# Minibinder design against an Acidithrix THAP4-like β-barrel

A β-sheet surface that mixes nonpolar side chains with acidic and basic ones poses an awkward chemical problem: a binder has to exclude water from the greasy parts without stranding the charges beside them. The target here, a THAP4-like heme-binding β-barrel domain-containing protein from Acidithrix, presents such a site on its strands and adjoining loops. All structures and outcomes below come from computation, and no affinity has been measured.

Target sequence: MENGAVIEAVCGRFVGRGSGTYPTIADFEYNEITIFSLSKKGFIKYSQGTTSIGDDTPMHQEMGYLRLGADQSVEFLVVQPTGLTEVSVGSVAILGDGSVEISSGCVPMSSPSAKAVRRIERKFTFDSLGLAYWISMATNDVFLSHHLSGVLTRKVSVN

Starting binder, 88 residues: DDDDDDDDEEYLLTIFRFTARGDPGAFDVLFANFRDLKAKLAKLYGFDPSSSDEFELLLKFMKKFSEKHGLDFPELKKKFKEWRRRRR

Structure prediction before any mutation:
Amino acid sequence: MENGAVIEAVCGRFVGRGSGTYPTIADFEYNEITIFSLSKKGFIKYSQGTTSIGDDTPMHQEMGYLRLGADQSVEFLVVQPTGLTEVSVGSVAILGDGSVEISSGCVPMSSPSAKAVRRIERKFTFDSLGLAYWISMATNDVFLSHHLSGVLTRKVSVN
Amino acid sequence: DDDDDDDDEEYLLTIFRFTARGDPGAFDVLFANFRDLKAKLAKLYGFDPSSSDEFELLLKFMKKFSEKHGLDFPELKKKFKEWRRRRR
Repeated sequence: MENGAVIEAVCGRFVGRGSGTYPTIADFEYNEITIFSLSKKGFIKYSQGTTSIGDDTPMHQEMGYLRLGADQSVEFLVVQPTGLTEVSVGSVAILGDGSVEISSGCVPMSSPSAKAVRRIERKFTFDSLGLAYWISMATNDVFLSHHLSGVLTRKVSVN
Repeated sequence: DDDDDDDDEEYLLTIFRFTARGDPGAFDVLFANFRDLKAKLAKLYGFDPSSSDEFELLLKFMKKFSEKHGLDFPELKKKFKEWRRRRR
């Protein structure tokens, strides 16, 4: 498998905290569980769920697929319950320290009832300890600006 | 029993390693977690949490944490300076 090192770094269960900001909303934080899992057919499933700090009330969920292509290309497909669908394109790099960086972006498609989002950009960095991410968003009223970031610890399932 | 302290330190260690690598947003996560845990960390690492300059407190904590866990504090200090420059 030509992307074996990437798959090894990306696939896992990641638990930690994230935070959100945006010019039009108050800052917030959340607990997160994010899972990238390799199917028997060789595609990578993605799921993410967040809960509020303190009372663990559900906040956001999303799911999708990460597709690894030739020449370090990636596609990241994500469906959000807010009515957004992302077909993002980007690239993967293995950095000098062995960490794996995936960057992607798109103009998402909105369902008829969803609020429009003009662009989403995602950067994920994976290593043996965990996953760090940085997500930026543009709307009709706000140029592309930082929206979400987090650091998650890789959880080892030994049984 | 202080099992929660071990989880906090494992998570902080993860944050520090991403921060030293220069990953975007990692230092913001470090600062947010430092502020949330400041009283607890002051007890564990021996500093006065009532100082008015949170950036100096963060740097003191980073040095103590790096010493305990064998991390590269000079590299982390370099990232701190770069992060401060961007936050003006």

The binder meets the site with two helices and the loop between them. Each mutant is built on the baseline, meaning the best design so far, and compared with it. Changes always refer to the binder.

Mutant 1. T14H alters a threonine in the first helix that lies against target L129 and hydrogen-bonds to T153. The mutant's predicted affinity is lower than the baseline's. The model cannot place it reliably, so its contacts are unknown. An imidazole ring may be too bulky or too polar for this spot.

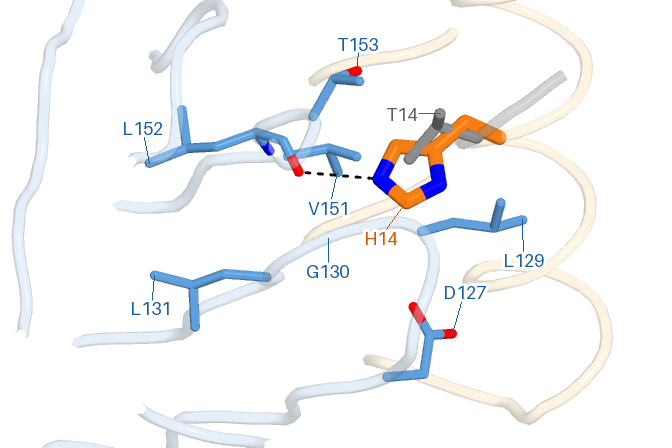
T14H near target L129, V151 and T153, with the old side chain in gray, the new one in orange and target residues in blue. Only one of the repeated predictions is pictured each time, with dashes for its possible hydrogen bonds; only those that persist from model to model count as bonds in the text.

Mutant 2. Y11F/T14Q/R21H makes three changes in the first helix. Y11 rests on target G16, R17 and V151 and hydrogen-bonds to the backbone of the latter two. T14 touches target L129 and T153, and R21 forms salt bridges with target D97 and D127. The combination is predicted to weaken binding. No trustworthy pose emerges. Losing the tyrosine hydroxyl, lengthening residue 14 or giving up the arginine's charge could each contribute.

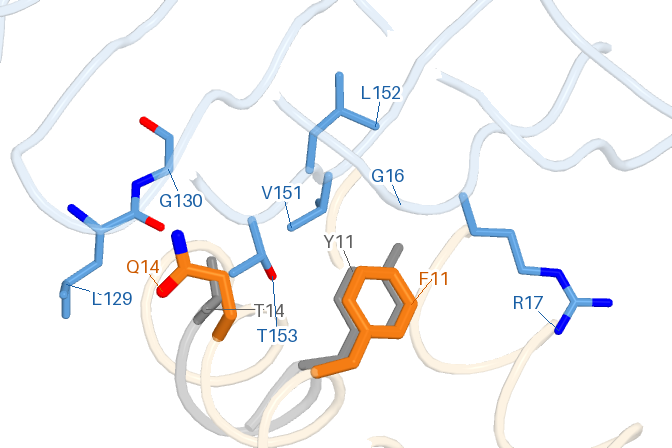
Y11F and T14Q beside target G16, R17, L129, V151 and T153.

Mutant 3. Y11R/F16L/N33F replaces the same tyrosine, along with F16, which has no stable target contact, and second-helix N33, which grazes target R17. Following these changes, the target is expected to be bound worse than by the baseline. The binding geometry is uncertain. An arginine at position 11 might be repelled by target R17, but its effect is not separated from the others.

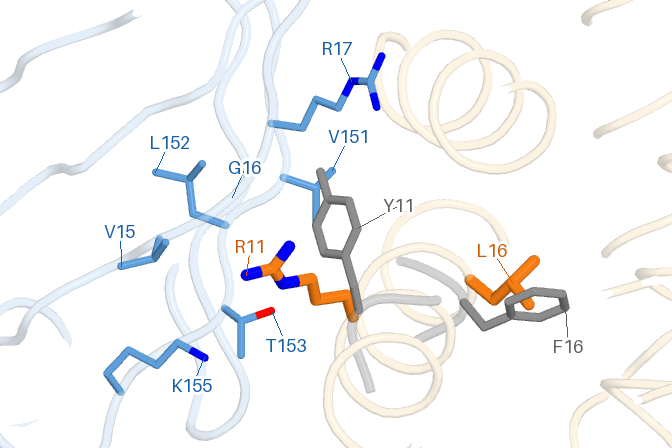
Y11R and F16L, shown with target G16, R17, V151 and K155.

Mutant 4. A26G/D28E changes two second-helix residues that only brush the target, at V151 and W134 respectively. Modelled affinity falls below the baseline's. The mutant has no dependable pose, and such faint original contacts explain little. Glycine may destabilize the helix.

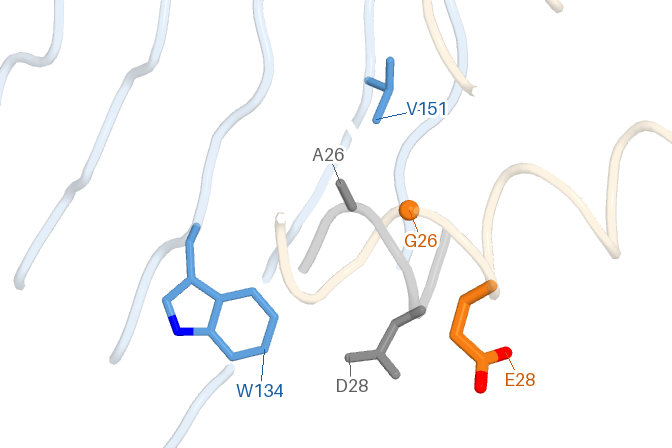
A26G and D28E with target W134 and V151.

Mutant 5. T14V swaps a methyl for the hydroxyl of the threonine that contacts target L129 and T153. The change strengthens predicted binding, and this mutant becomes the baseline. V14 packs against both residues without the hydrogen bond. Given the histidine result, the position seems to suit a compact nonpolar group, which keeps threonine's shape and is easier to take out of water.

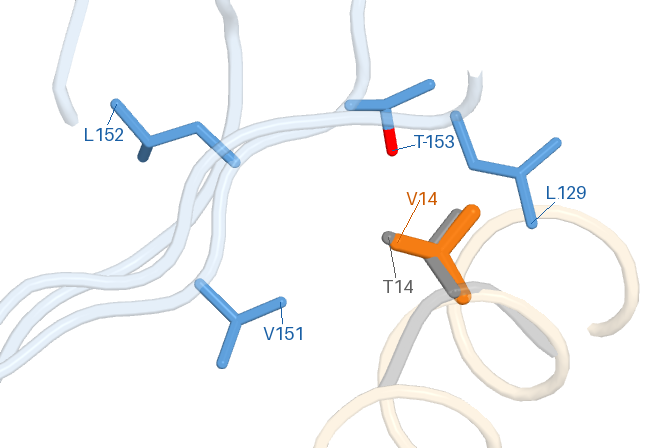
T14V next to target L129, V151, L152 and T153.

Mutant 6. F18Y/A26M changes a central first-helix phenylalanine, which covers target T125, D127, G130, L131, A132 and V151, and the alanine that skims V151. The target is predicted to be bound far worse than by the baseline. The model settles on no clear arrangement. An added hydroxyl may be buried without a partner, or methionine may crowd the sheet.

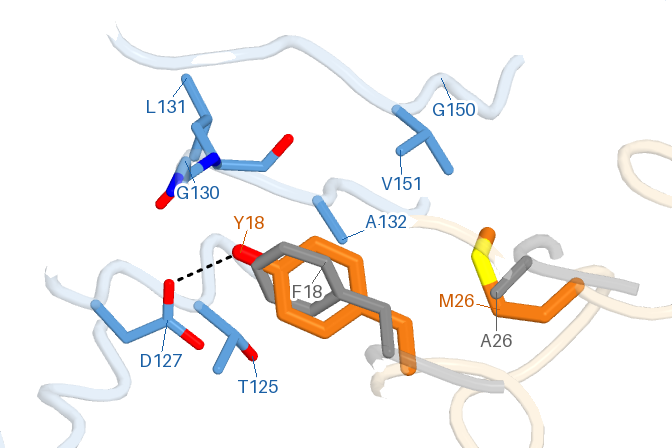
F18Y and A26M among target T125, D127, G130, L131, A132 and V151.

Mutant 7. D23E/A26R/A32V alters loop residue D23, which hydrogen-bonds to target T125 and touches A132. It also changes A26, near target V151, and second-helix A32, in light contact with target R17 and E29. Computed affinity is far lower than the baseline's. The pose is unresolved. Like the previous mutant, this one puts a long side chain at position 26, so crowding there is a plausible cause.

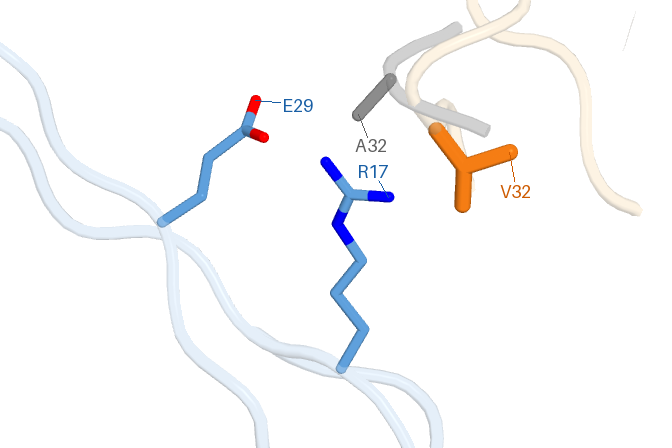
A32V near target R17 and E29, with the mutant laid onto the baseline's pose.

Mutant 8. Y11E, by itself, replaces the tyrosine that lies across target G16, R17 and V151 and bonds to the backbone there. The change weakens modelled binding. The mutant cannot be positioned with confidence. In this baseline, glutamate apparently fails to make up for the ring's packing and the hydrogen bonding.

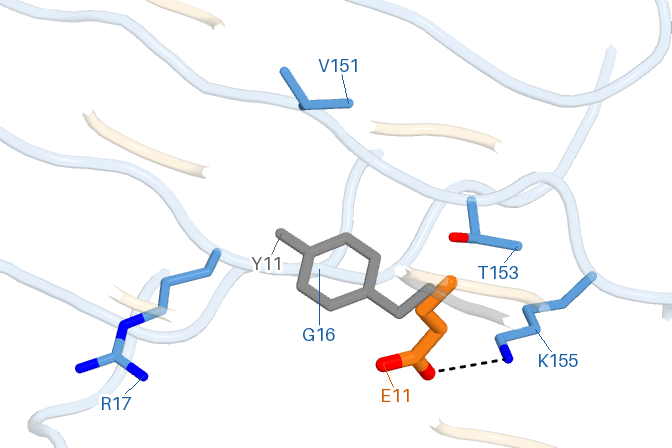
Y11E with target G16, R17, V151, T153 and K155.

Mutant 9. E10R/D23I changes a first-helix glutamate that just reaches target T153, and the loop aspartate that contacts target T125 and A132. The target is now expected to be bound far better, and both changes enter the baseline. R10 makes no lasting contact, while I23 packs on target T125. Binder Y11 gains contact with T153, R21 gains a hydrogen bond to S99, and R35 comes close to the like-charged target R17. Removing an acid near target D127 may help, as may reducing the binder's negative charge, but neither change is tested alone.

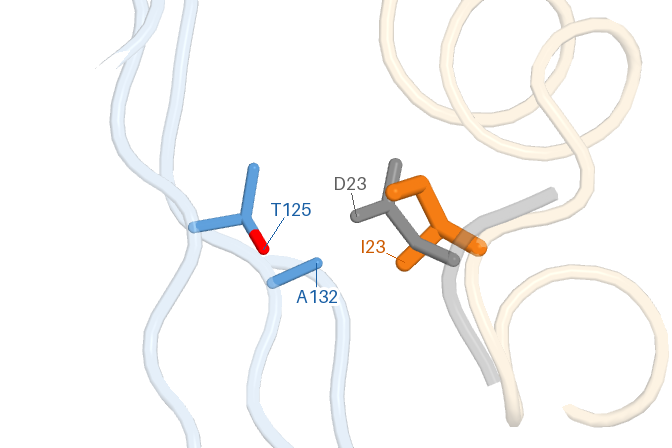
D23I beside target T125 and A132.

Mutant 10. D7V/Y11R/D36E changes D7, which has no stable target contact, and Y11, now spanning target G16, R17 and V151 to T153. It also lengthens second-helix D36, which pairs with target R17 but sits near the acidic E29. Predicted affinity drops far below the baseline's. V7 stays clear of the target and E36 keeps the salt bridge, but R11 merely grazes T153. Binder R35 also loses a salt bridge to target E29. The vanished tyrosine contacts are the likeliest cause.

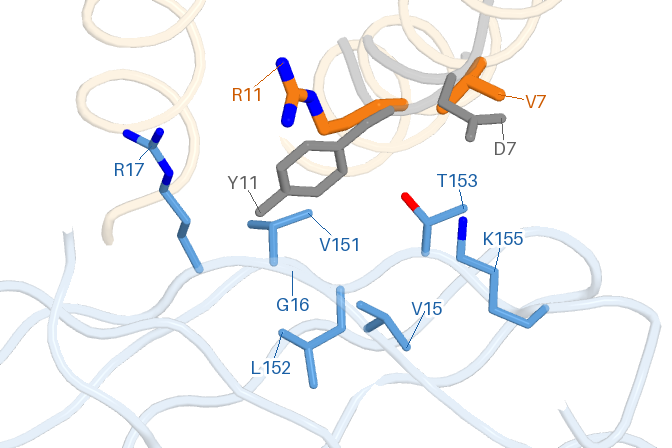
Y11R and D7V, shown with target G16, R17, V151 and T153.

Mutant 11. V14I/R21W/V29I enlarges the valine on target L129 and the second-helix valine on target G150 and V151. It also replaces the arginine that engages target D97, D127 and S99. The combination greatly weakens predicted binding. Yet packing spreads: I14 adds target T153, I29 adds R17 and G18, and W21 lies on L95, D97, S99 and T125. The extra contact probably cannot repay the lost salt bridges, since tryptophan covers an acidic patch without balancing its charge.

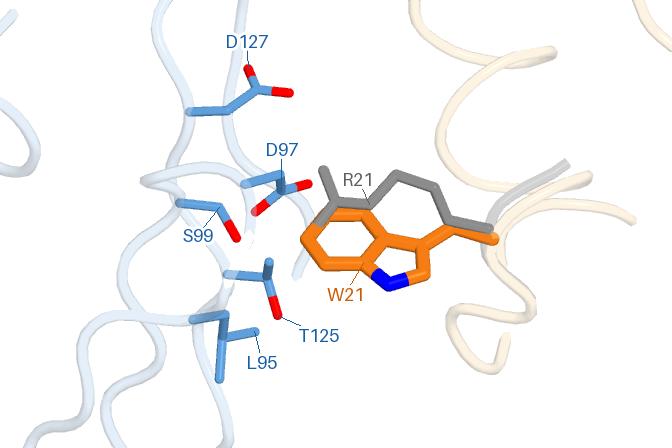
R21W against target L95, D97, S99, T125 and D127.

Mutant 12. Y11E/S52P replaces the tyrosine bonded to the backbone of target R17 and V151, plus a loop serine with no regular target contact. In the prediction, the target is bound far worse than by the baseline. E11 touches T153 and pairs with target K155, while P52 stays off the interface. That salt bridge seems a poor trade for the tyrosine's contacts, though proline could also disturb the binder's fold.

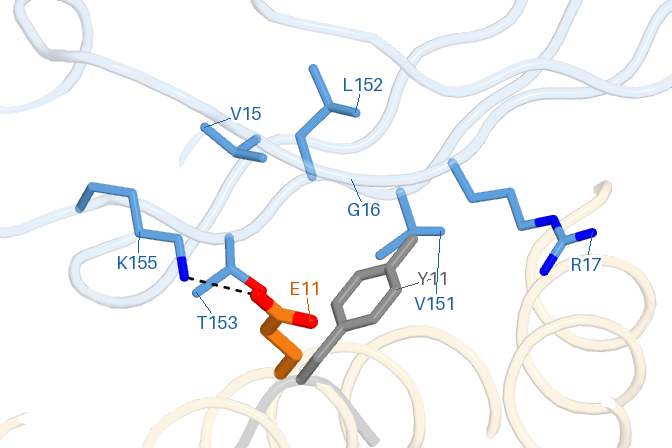
Y11E near target R17, V151, T153 and K155.

Mutant 13. F27L/A32V/D36Q lies entirely in the second helix. F27 has no stable target contact, A32 brushes target R17 and E29, and D36 is attracted by the former and repelled by the latter. Computed affinity is higher than the baseline's, and all three changes are kept. L27 remains off the target, V32 packs on E29, and Q36 rests on R17 and I53. Binder N33 now hydrogen-bonds to target R17 and V29 reaches S149, although V14 loses L129. Binder R35 no longer sits close to target R17. Relief of like-charge repulsion, with added packing, may outweigh the lost salt bridge.

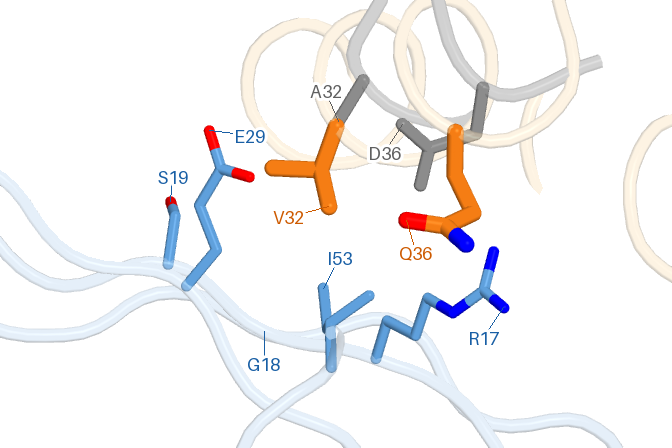
A32V and D36Q with target R17, E29 and I53.

Mutant 14. D8L/Y11E/N33V/R35K changes D8, which lacks a stable target contact, and Y11, which packs on target G16, V151 and T153 and retains its backbone hydrogen bonds. It also changes N33, bonded to target R17, and R35, paired with target E29. Together they strengthen predicted binding and give a new baseline. E11 forms a salt bridge with target R17, V33 packs on that arginine, and K35 keeps the link to E29. L8 makes no stable contact. Binder V14 regains L129 and D28 reaches S149, while Q36 leaves R17. Y11E fared poorly in mutants 8 and 12, so context appears to matter: with D36 and N33 gone, target R17 may be free to pair with E11. The other changes could also be offsetting a cost of losing tyrosine.

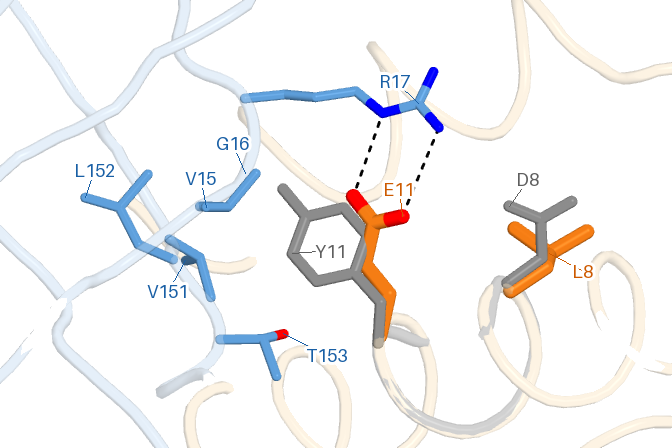
Y11E and D8L, shown with target G16, R17, V151 and T153.

Mutant 15. E11D/R17Q/A26I/Q36A shortens the glutamate paired with target R17 and neutralizes the binder's own R17, which pairs with target D127 and lies on L129. It also changes A26, at the edge of target V151, and Q36, which rests on target I53. The target is expected to be bound far worse than by the baseline. No reliable pose is found. Both salt bridges are at risk and position 26 is again enlarged, so several causes are possible.

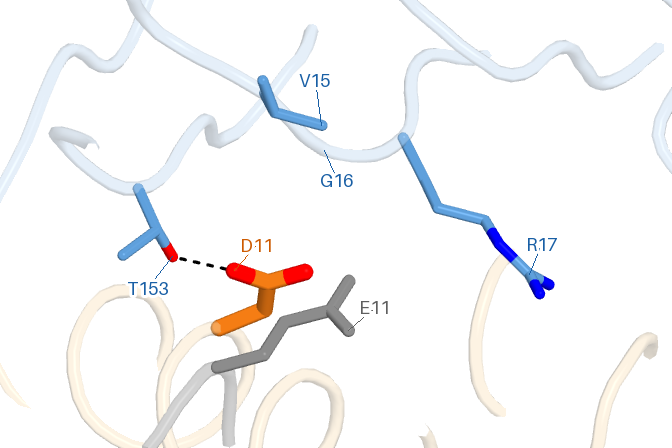
E11D beside target V15, G16, R17 and T153.

Mutant 14 is the best design overall, with a confidently modelled interface and far better predicted binding than the start. It carries D8L/E10R/Y11E/T14V/D23I/F27L/A32V/N33V/R35K/D36Q.

Final binder: DDDDDDDLERELLVIFRFTARGIPGALDVLFVVFKQLKAKLAKLYGFDPSSSDEFELLLKFMKKFSEKHGLDFPELKKKFKEWRRRRR

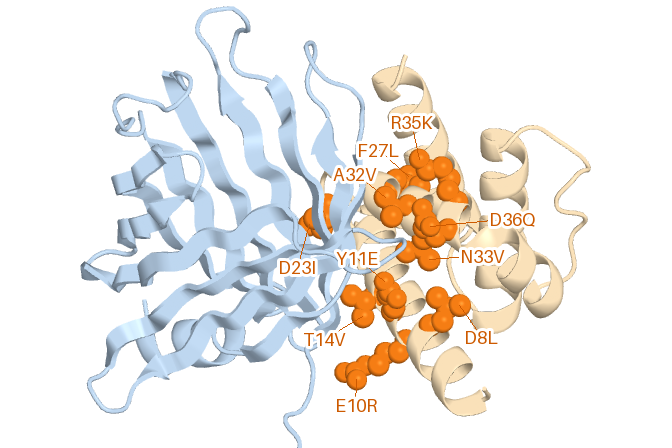
The whole final complex, with the target in pale blue, the binder in pale orange and side chains that differ from the start as orange spheres.

For this target, the predictions favor a nonpolar center with matched charges around it. Binder F18, I15 and V29 cover the sheet around target V151, and a compact valine at position 14 fits against target L129 and T153. Arginines at binder positions 17 and 21 meet the acidic patch of target D97 and D127, and a basic residue at 35 meets target E29. Near target R17, E29 and I53, the favored combination is valines at 32 and 33 and a neutral glutamine at 36. Position 11 prefers tyrosine in the earlier designs, and takes a glutamate paired with target R17 once its surroundings have changed. The largest predicted gain comes with replacing the acids at 10 and 23 by arginine and isoleucine.

The predictions disfavor histidine at 14. With less certainty, because these changes come only in combinations, they also disfavor arginine at 11, tyrosine at 18, uncharged residues at 17 or 21, and glycine or bulky side chains in place of A26.